# Nanobody design against a Micavibrio aryl-sulfate sulfotransferase

Target, aryl-sulfate sulfotransferase from Micavibrio sp. (possibly one domain): MIKRSVNIQGHATSITLEEEFWHILKAISKKTKRPIRQIVAELDEKKAPEDNLSSAIRVFVLKSVQDGSLD

Starting nanobody, numbered sequentially like the target: QVQLVESGGGSVQPGGSLRLSCVVSGYNISNAINGWFRQVPGKGLEWVSGIVSSLGVTYYADSVKGRFTISQDNAKNTVYLQMNSLKPEDTAMYYCAAYVLDLRTGKIYDYWGKGTQVTVSS

Here is the predicted structure of the unmutated complex.
Amino acid sequence: MIKRSVNIQGHATSITLEEEFWHILKAISKKTKRPIRQIVAELDEKKAPEDNLSSAIRVFVLKSVQDGSLD
Amino acid sequence: QVQLVESGGGSVQPGGSLRLSCVVSGYNISNAINGWFRQVPGKGLEWVSGIVSSLGVTYYADSVKGRFTISQDNAKNTVYLQMNSLKPEDTAMYYCAAYVLDLRTGKIYDYWGKGTQVTVSS
């Protein structure tokens, strides 16, 4: 588990993810030319208010891996 | 139902090599996050290596980088860990593991094998 701060709309937000998920999120960011902060901000905006941001990121990563839709 | 079955563990002298295999049934490894973990008795579980073949990426813990190689054979639904230049500190129970999203329920599952013992000693 790795804890990192990501700036979302002027706020530092702490996110804790497994090391594998961080590596894959970085790979998605590189392939899509979207900064991690942009990906995370979009997920944070779309999630239900009661949902955990780290969980939304995990789902996004796995969906991308399983769908092959990173292009 | 999902099963992960490890094999290839054993005893080897320092500097030796072993190749671990993990035969998977119940999901397609080409669409998952697959990896290896290890545990020394009395210590926590340590991540060793991961592979995501759909992205063409592999990852390694610093302690094994340059010595271990993860790979997979999608036709055999099998994940491998080639372990070279083994050291006594690599002695552990090695577990094959995966993360899979169930698209139907939206739930993430982690699946684990029962482990295979690797012992490195003189």

All structures and binding outcomes here are computed predictions, not measurements.

## CDR2 and its surroundings

Problem: Binder S54 hydrogen-bonds to the backbone of target V65, L55 rests on target K31 and L70, V100 grazes target L62 and Q66, and I108 lies against target R58, V59 and L62. How does S54M/L55I/V100F/I108L compare with the starting design, our first template?

Solution: It underperforms in silico, with no reliable binding arrangement. Methionine lacks serine's hydroxyl, but any of the swaps could be responsible.

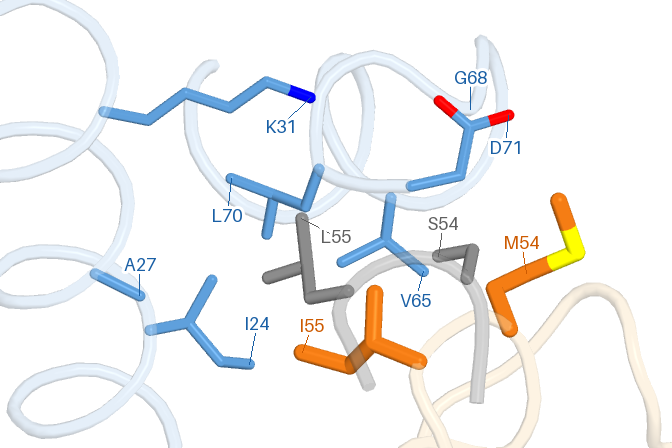
L55I and S54M near target K31, V65 and L70, with old side chains gray, new ones orange and target residues blue. In every panel, a dashed line is a polar contact in that particular model; the text follows the consensus of the predictions, so the two can differ.

Problem: Binder L55 contacts target K31 and L70, while V100 hardly reaches the target. What does L55W/V100L do?

Solution: The mutant roughly matches the template in silico and is not adopted. Tryptophan spreads over target I24, A27, I28, S64, V65 and L70, L100 stays peripheral, and binder N31 loses target Q66. This largely hydrophobic patch apparently accepts a bigger side chain without rewarding it.

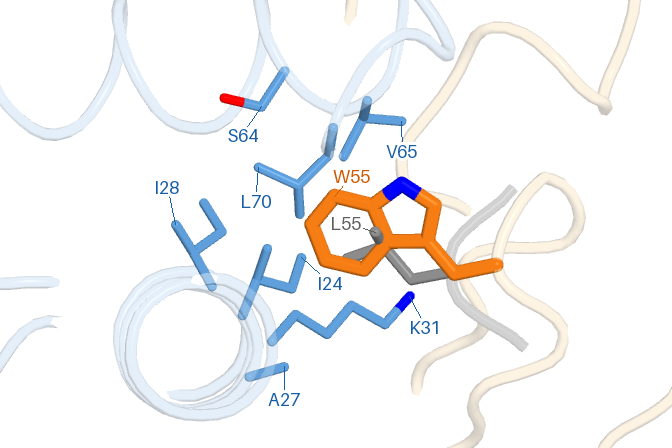
L55W with target I24, A27, I28, S64, V65 and L70.

Problem: What if the same binder leucine, beside target K31 and L70, is swapped alone in L55N?

Solution: The mutant underperforms in silico and cannot be placed confidently. Asparagine is close to leucine in size, so its polar amide is probably what this patch rejects.

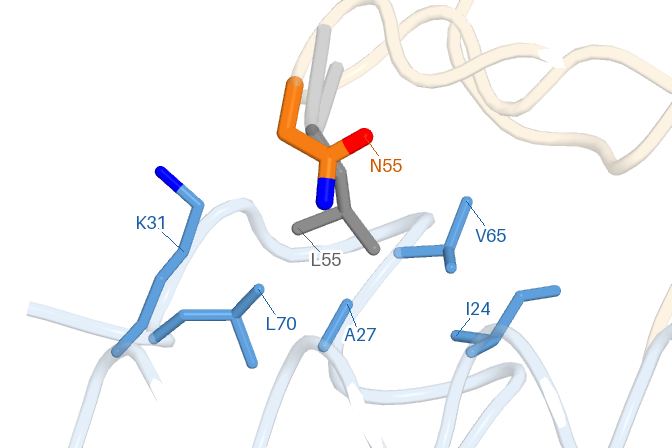
L55N laid onto the template's pose, near target K31, V65 and L70.

Problem: Binder N31 touches target Q66, while Y59 lies on target H23 and I24 and hydrogen-bonds to the H23 backbone. How does N31K/Y59S fare?

Solution: It outperforms the template in silico and replaces it. Binder K31 only brushes target V65 and Q66, and S59 keeps just H23. Elsewhere, binder F37 gains target E20 and L55 gains target I28. Removing the ring may let the nanobody settle differently, though neither swap is tested alone.

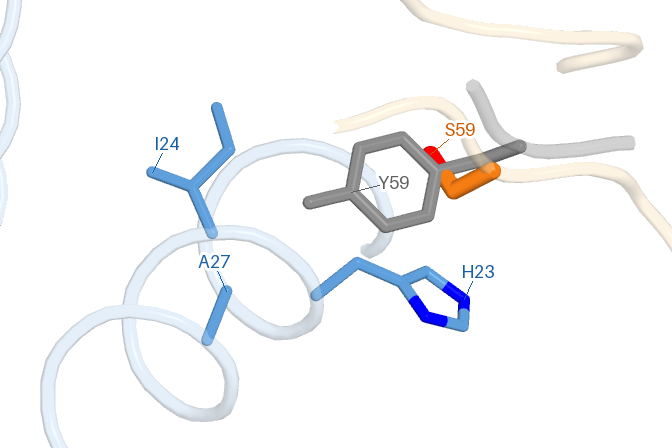
Y59S beside target H23, I24 and A27.

## The central face

Problem: In this template, binder Y99 hydrogen-bonds to target E20 and contacts E20, F21 and L62, while V100 is marginal. What follows from Y99W/V100A?

Solution: In silico, it underperforms. W99 retains target E20 and F21 but loses L62 and the hydrogen bond, and A100 remains marginal. The acidic E20 may need a well-placed donor, which tryptophan does not supply here.

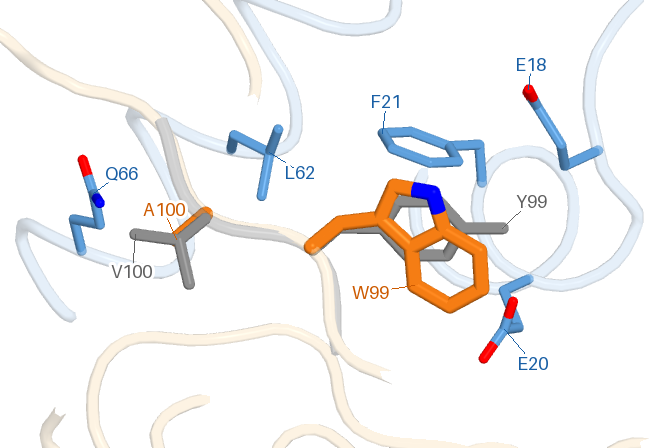
Y99W and V100A with target E20, F21, L62 and Q66.

Problem: Binder I33 sits on target F21, I24 and L62. L101 covers target V59, L62 and K63, with a backbone hydrogen bond to Q66. A32 skims target V65, and V100 skims L62 and Q66. How does A32F/I33L/V100F/L101H do?

Solution: It underperforms badly in silico. L33 and H101 keep the same partners, F32 stays marginal and F100 gains target Q66, so the contacts do not explain the drop. Altered shape at 33 or polarity at 101 might fit the hydrophobic surface poorly.

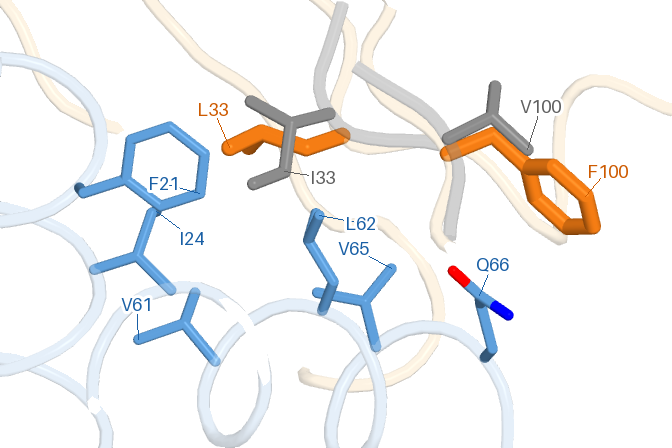
I33L and V100F with target F21, I24, L62 and Q66.

Problem: Binder L101 and I108 share target V59 and L62, while V100 and L103 lightly touch target Q66. What is the effect of V100I/L101P/L103F/I108D?

Solution: This mutant heavily underperforms in silico, and its position on the target is uncertain. Proline has no backbone NH and constrains the loop, while aspartate brings charge to a hydrophobic contact. Either could be costly.

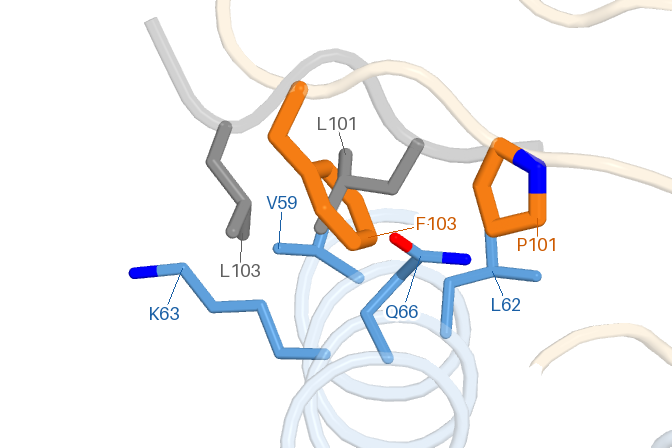
L101P and L103F near target V59, L62, K63 and Q66.

Problem: Binder V52 nestles against target I24 and V65, and A32 just reaches V65. What happens with A32M/V52W?

Solution: It underperforms by a wide margin in silico, yielding no dependable complex. Both side chains grow, so crowding is a plausible cause, especially from tryptophan where valine already meets the target.

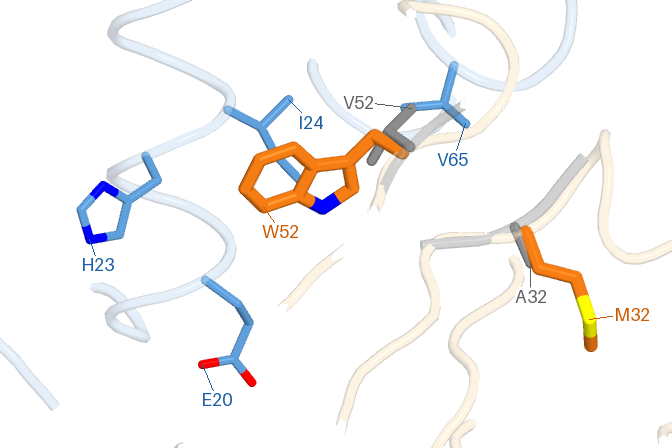
V52W and A32M laid onto the template's pose, near target I24 and V65.

## The CDR2 and CDR3 contact patches

Problem: Binder L55 now contacts target I28, V65 and L70, with a backbone hydrogen bond to target K31. S59 touches target H23, G106 grazes target V59, and K107 has no steady partner. How does L55F/S59Y/G106L/K107E compare?

Solution: The mutant underperforms in silico. F55 adds target I24 and S64 but loses the K31 bond, Y59 regains its original contacts, and L106 and E107 touch little or nothing. Binder Y99 loses its bond to target E20. The extra packing may not repay the lost bonds.

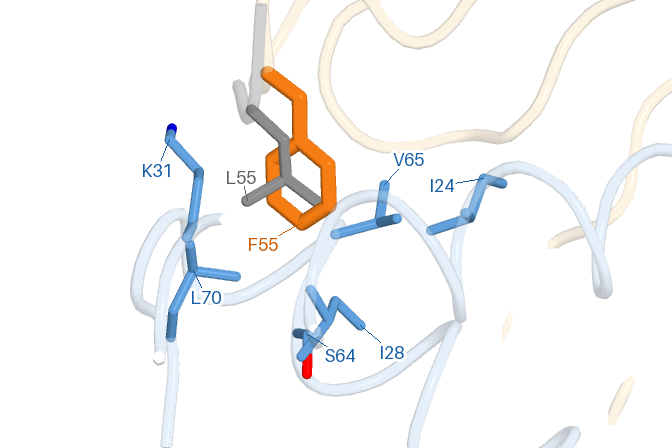
L55F among target I24, I28, S64, V65 and L70.

Problem: With binder L55 on that same patch and V100 still at the margin, what does L55Y/V100L do?

Solution: It underperforms the template in silico. Y55 adds target S64 but loses the backbone bond to target K31, and L100 contributes little. As with phenylalanine, the ring may displace the loop.

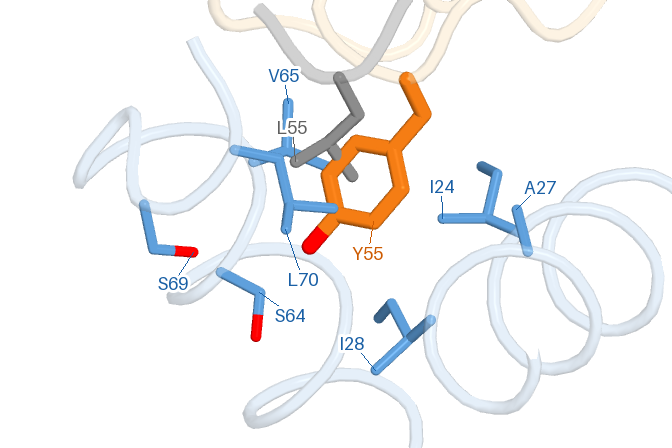
L55Y with target I28, S64, V65 and L70.

Problem: Binder S59 touches target H23, and L101 covers target V59, L62 and K63. How does S59Y/L101S fare?

Solution: In silico it severely underperforms, with no trustworthy placement. Other designs carrying Y59 still dock, which points toward L101S. A small polar serine would leave the hydrophobic surface uncovered.

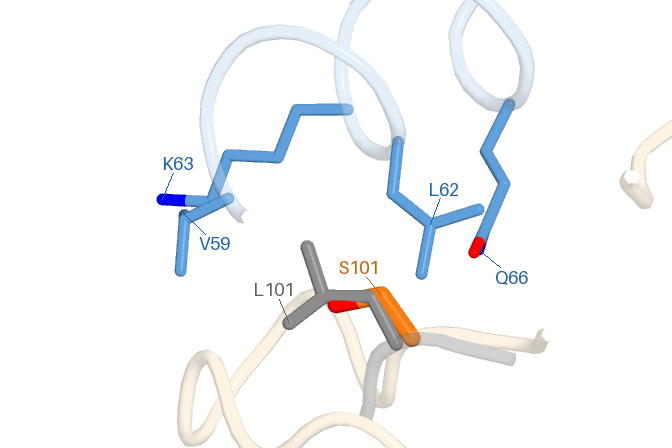
L101S near target V59, L62, K63 and Q66.

## The polar edges and CDR1

Problem: Binder L103 makes only glancing contact with target K63 and Q66. What does L103R do?

Solution: It outperforms in silico and becomes the template. Arginine lies along target K63 and Q66 and forms a salt bridge with D67, while binder L55 trades target I28 for S64 and G68. This lone swap probably succeeds because its long, positive side chain reaches an acid that leucine cannot pair with.

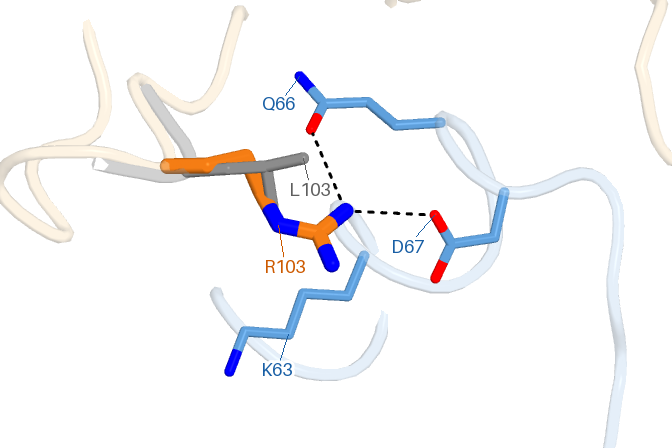
L103R with target K63, Q66 and D67.

Problem: Binder S30 scarcely touches target V65. What comes of S30I?

Solution: The mutant ties approximately with the template in silico and is set aside. I30 is equally peripheral. Binder K31 gains a backbone hydrogen bond to target Q66 and L55 shifts back toward target I28, with no evident net benefit.

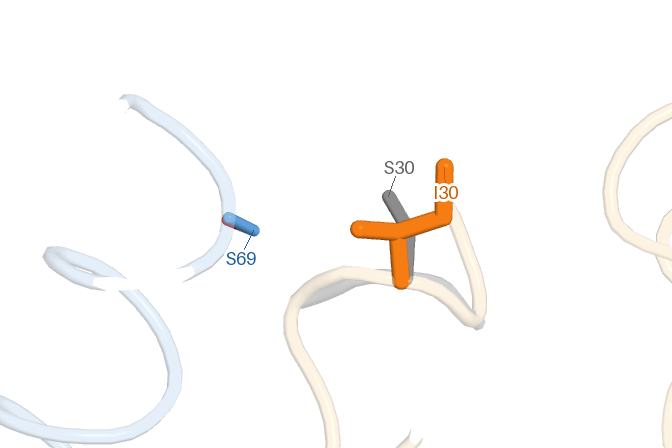
S30I near target S69.

Problem: Binder N28 has no steady contact, V52 meets target I24 and V65, Y99 hydrogen-bonds to target E20 beside F21 and L62, and G106 grazes target V59. How does N28T/V52A/Y99R/G106I perform?

Solution: It outperforms in silico, and all four swaps enter the template. R99 forms a salt bridge with target E20 and contacts E18 and F21, while I106 settles onto target V59. A52 keeps valine's partners, and T28 stays clear. Charge pairing and added hydrophobic cover are plausible reasons, but their shares cannot be separated.

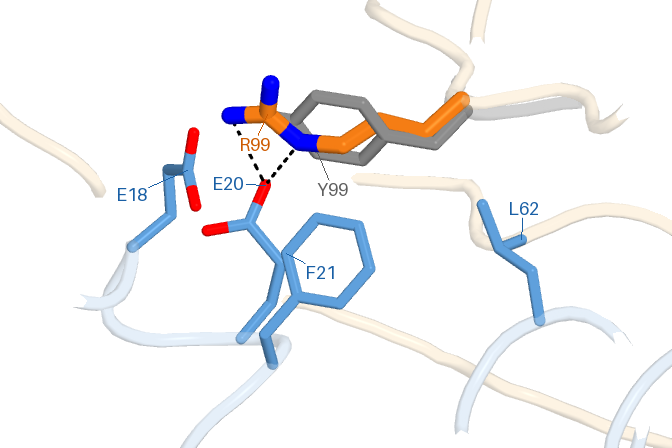
Y99R with target E18, E20, F21 and L62.

Problem: Binder I33 contacts target E20, F21, I24 and L62, and S54 hydrogen-bonds to the backbone of target V65. What about I33V/S54Y?

Solution: The mutant underperforms sharply in silico, without a credible docked structure. Valine may underfill the central contact, and tyrosine is probably too long to reproduce serine's bond.

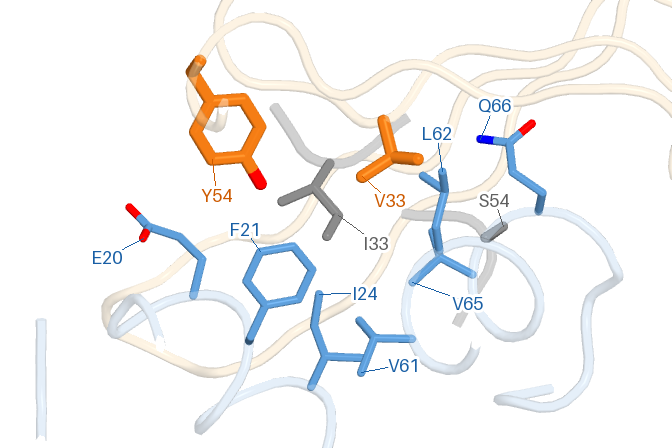
I33V and S54Y near target F21, I24, L62 and V65.

Problem: Binder S54 bonds to target V65, S59 touches target H23, and R99 and R103 pair with target E20 and D67 respectively. How does S54L/S59Y/R99K/R103G fare?

Solution: It underperforms in silico. K99 preserves the E20 salt bridge and Y59 adds target I24, but L54 loses the hydrogen bond and G103 has no steady contact. Those missing polar links likely contribute.

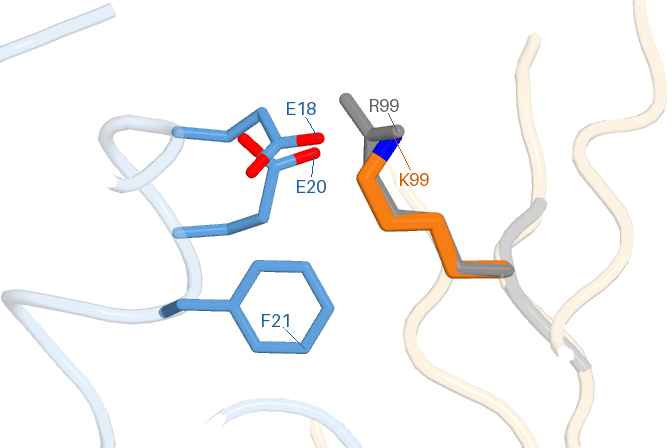
R99K with target E18, E20 and F21.

Problem: Binder I33 spans target E20, F21, I24 and L62, while R103 hydrogen-bonds to target Q66 and pairs with D67. What does I33V/R103S do?

Solution: In silico, this mutant greatly underperforms. V33 gains target V65 but loses E20 and F21, and S103 only brushes Q66. The mutant with R103G suffered less, while both with I33V fell steeply, suggesting that isoleucine's extra carbon matters.

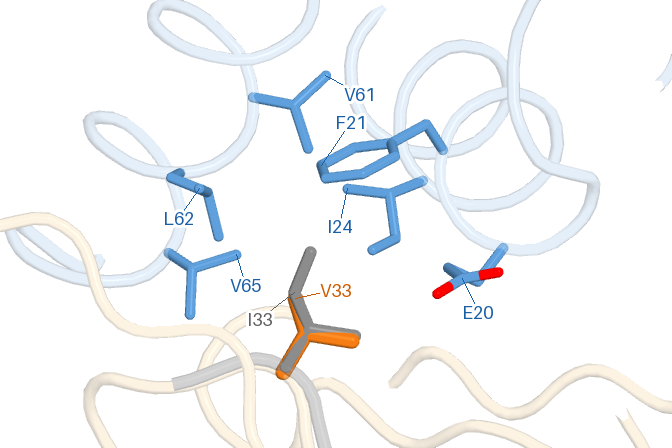
I33V with target E20, F21, I24, L62 and V65.

## What the target favors

The best design carries N28T/N31K/V52A/Y59S/Y99R/L103R/G106I. It far outperforms the start in silico and has a confidently predicted interface.

Final sequence: QVQLVESGGGSVQPGGSLRLSCVVSGYTISKAINGWFRQVPGKGLEWVSGIASSLGVTSYADSVKGRFTISQDNAKNTVYLQMNSLKPEDTAMYYCAARVLDRRTIKIYDYWGKGTQVTVSS

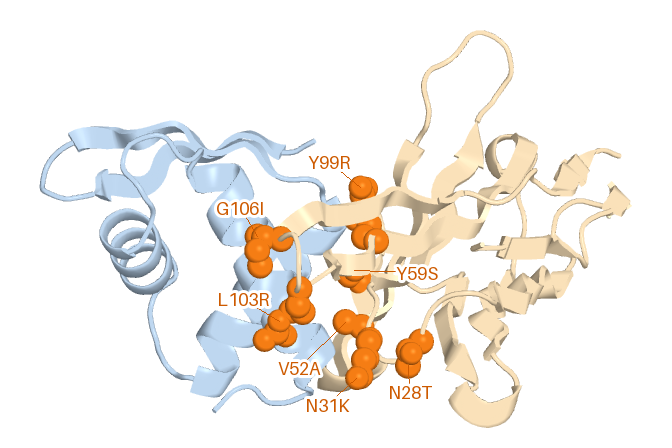
The final complex, with target pale blue, binder pale orange and changed side chains as orange spheres.

The predictions favor a closely fitted hydrophobic center. Binder I33 covers target F21, I24 and L62, while L101, I106 and I108 gather around target V59. Framework W47, never varied, rests on target E19, E20 and H23. Long, positive side chains suit the acidic edges, with binder R103 reaching target D67 and R99 reaching target E20. Only the arginine at 103 is shown to help on its own.

In CDR2, the models prefer small residues at 52 and 59, serine at 54 for the backbone of target V65, and leucine at 55, where aromatic rings bring no gain. They disfavor a polar residue at 55 and, judging from combined swaps, bulk at 32, 52 or 54, replacement of I33 or L101, and loss of R103.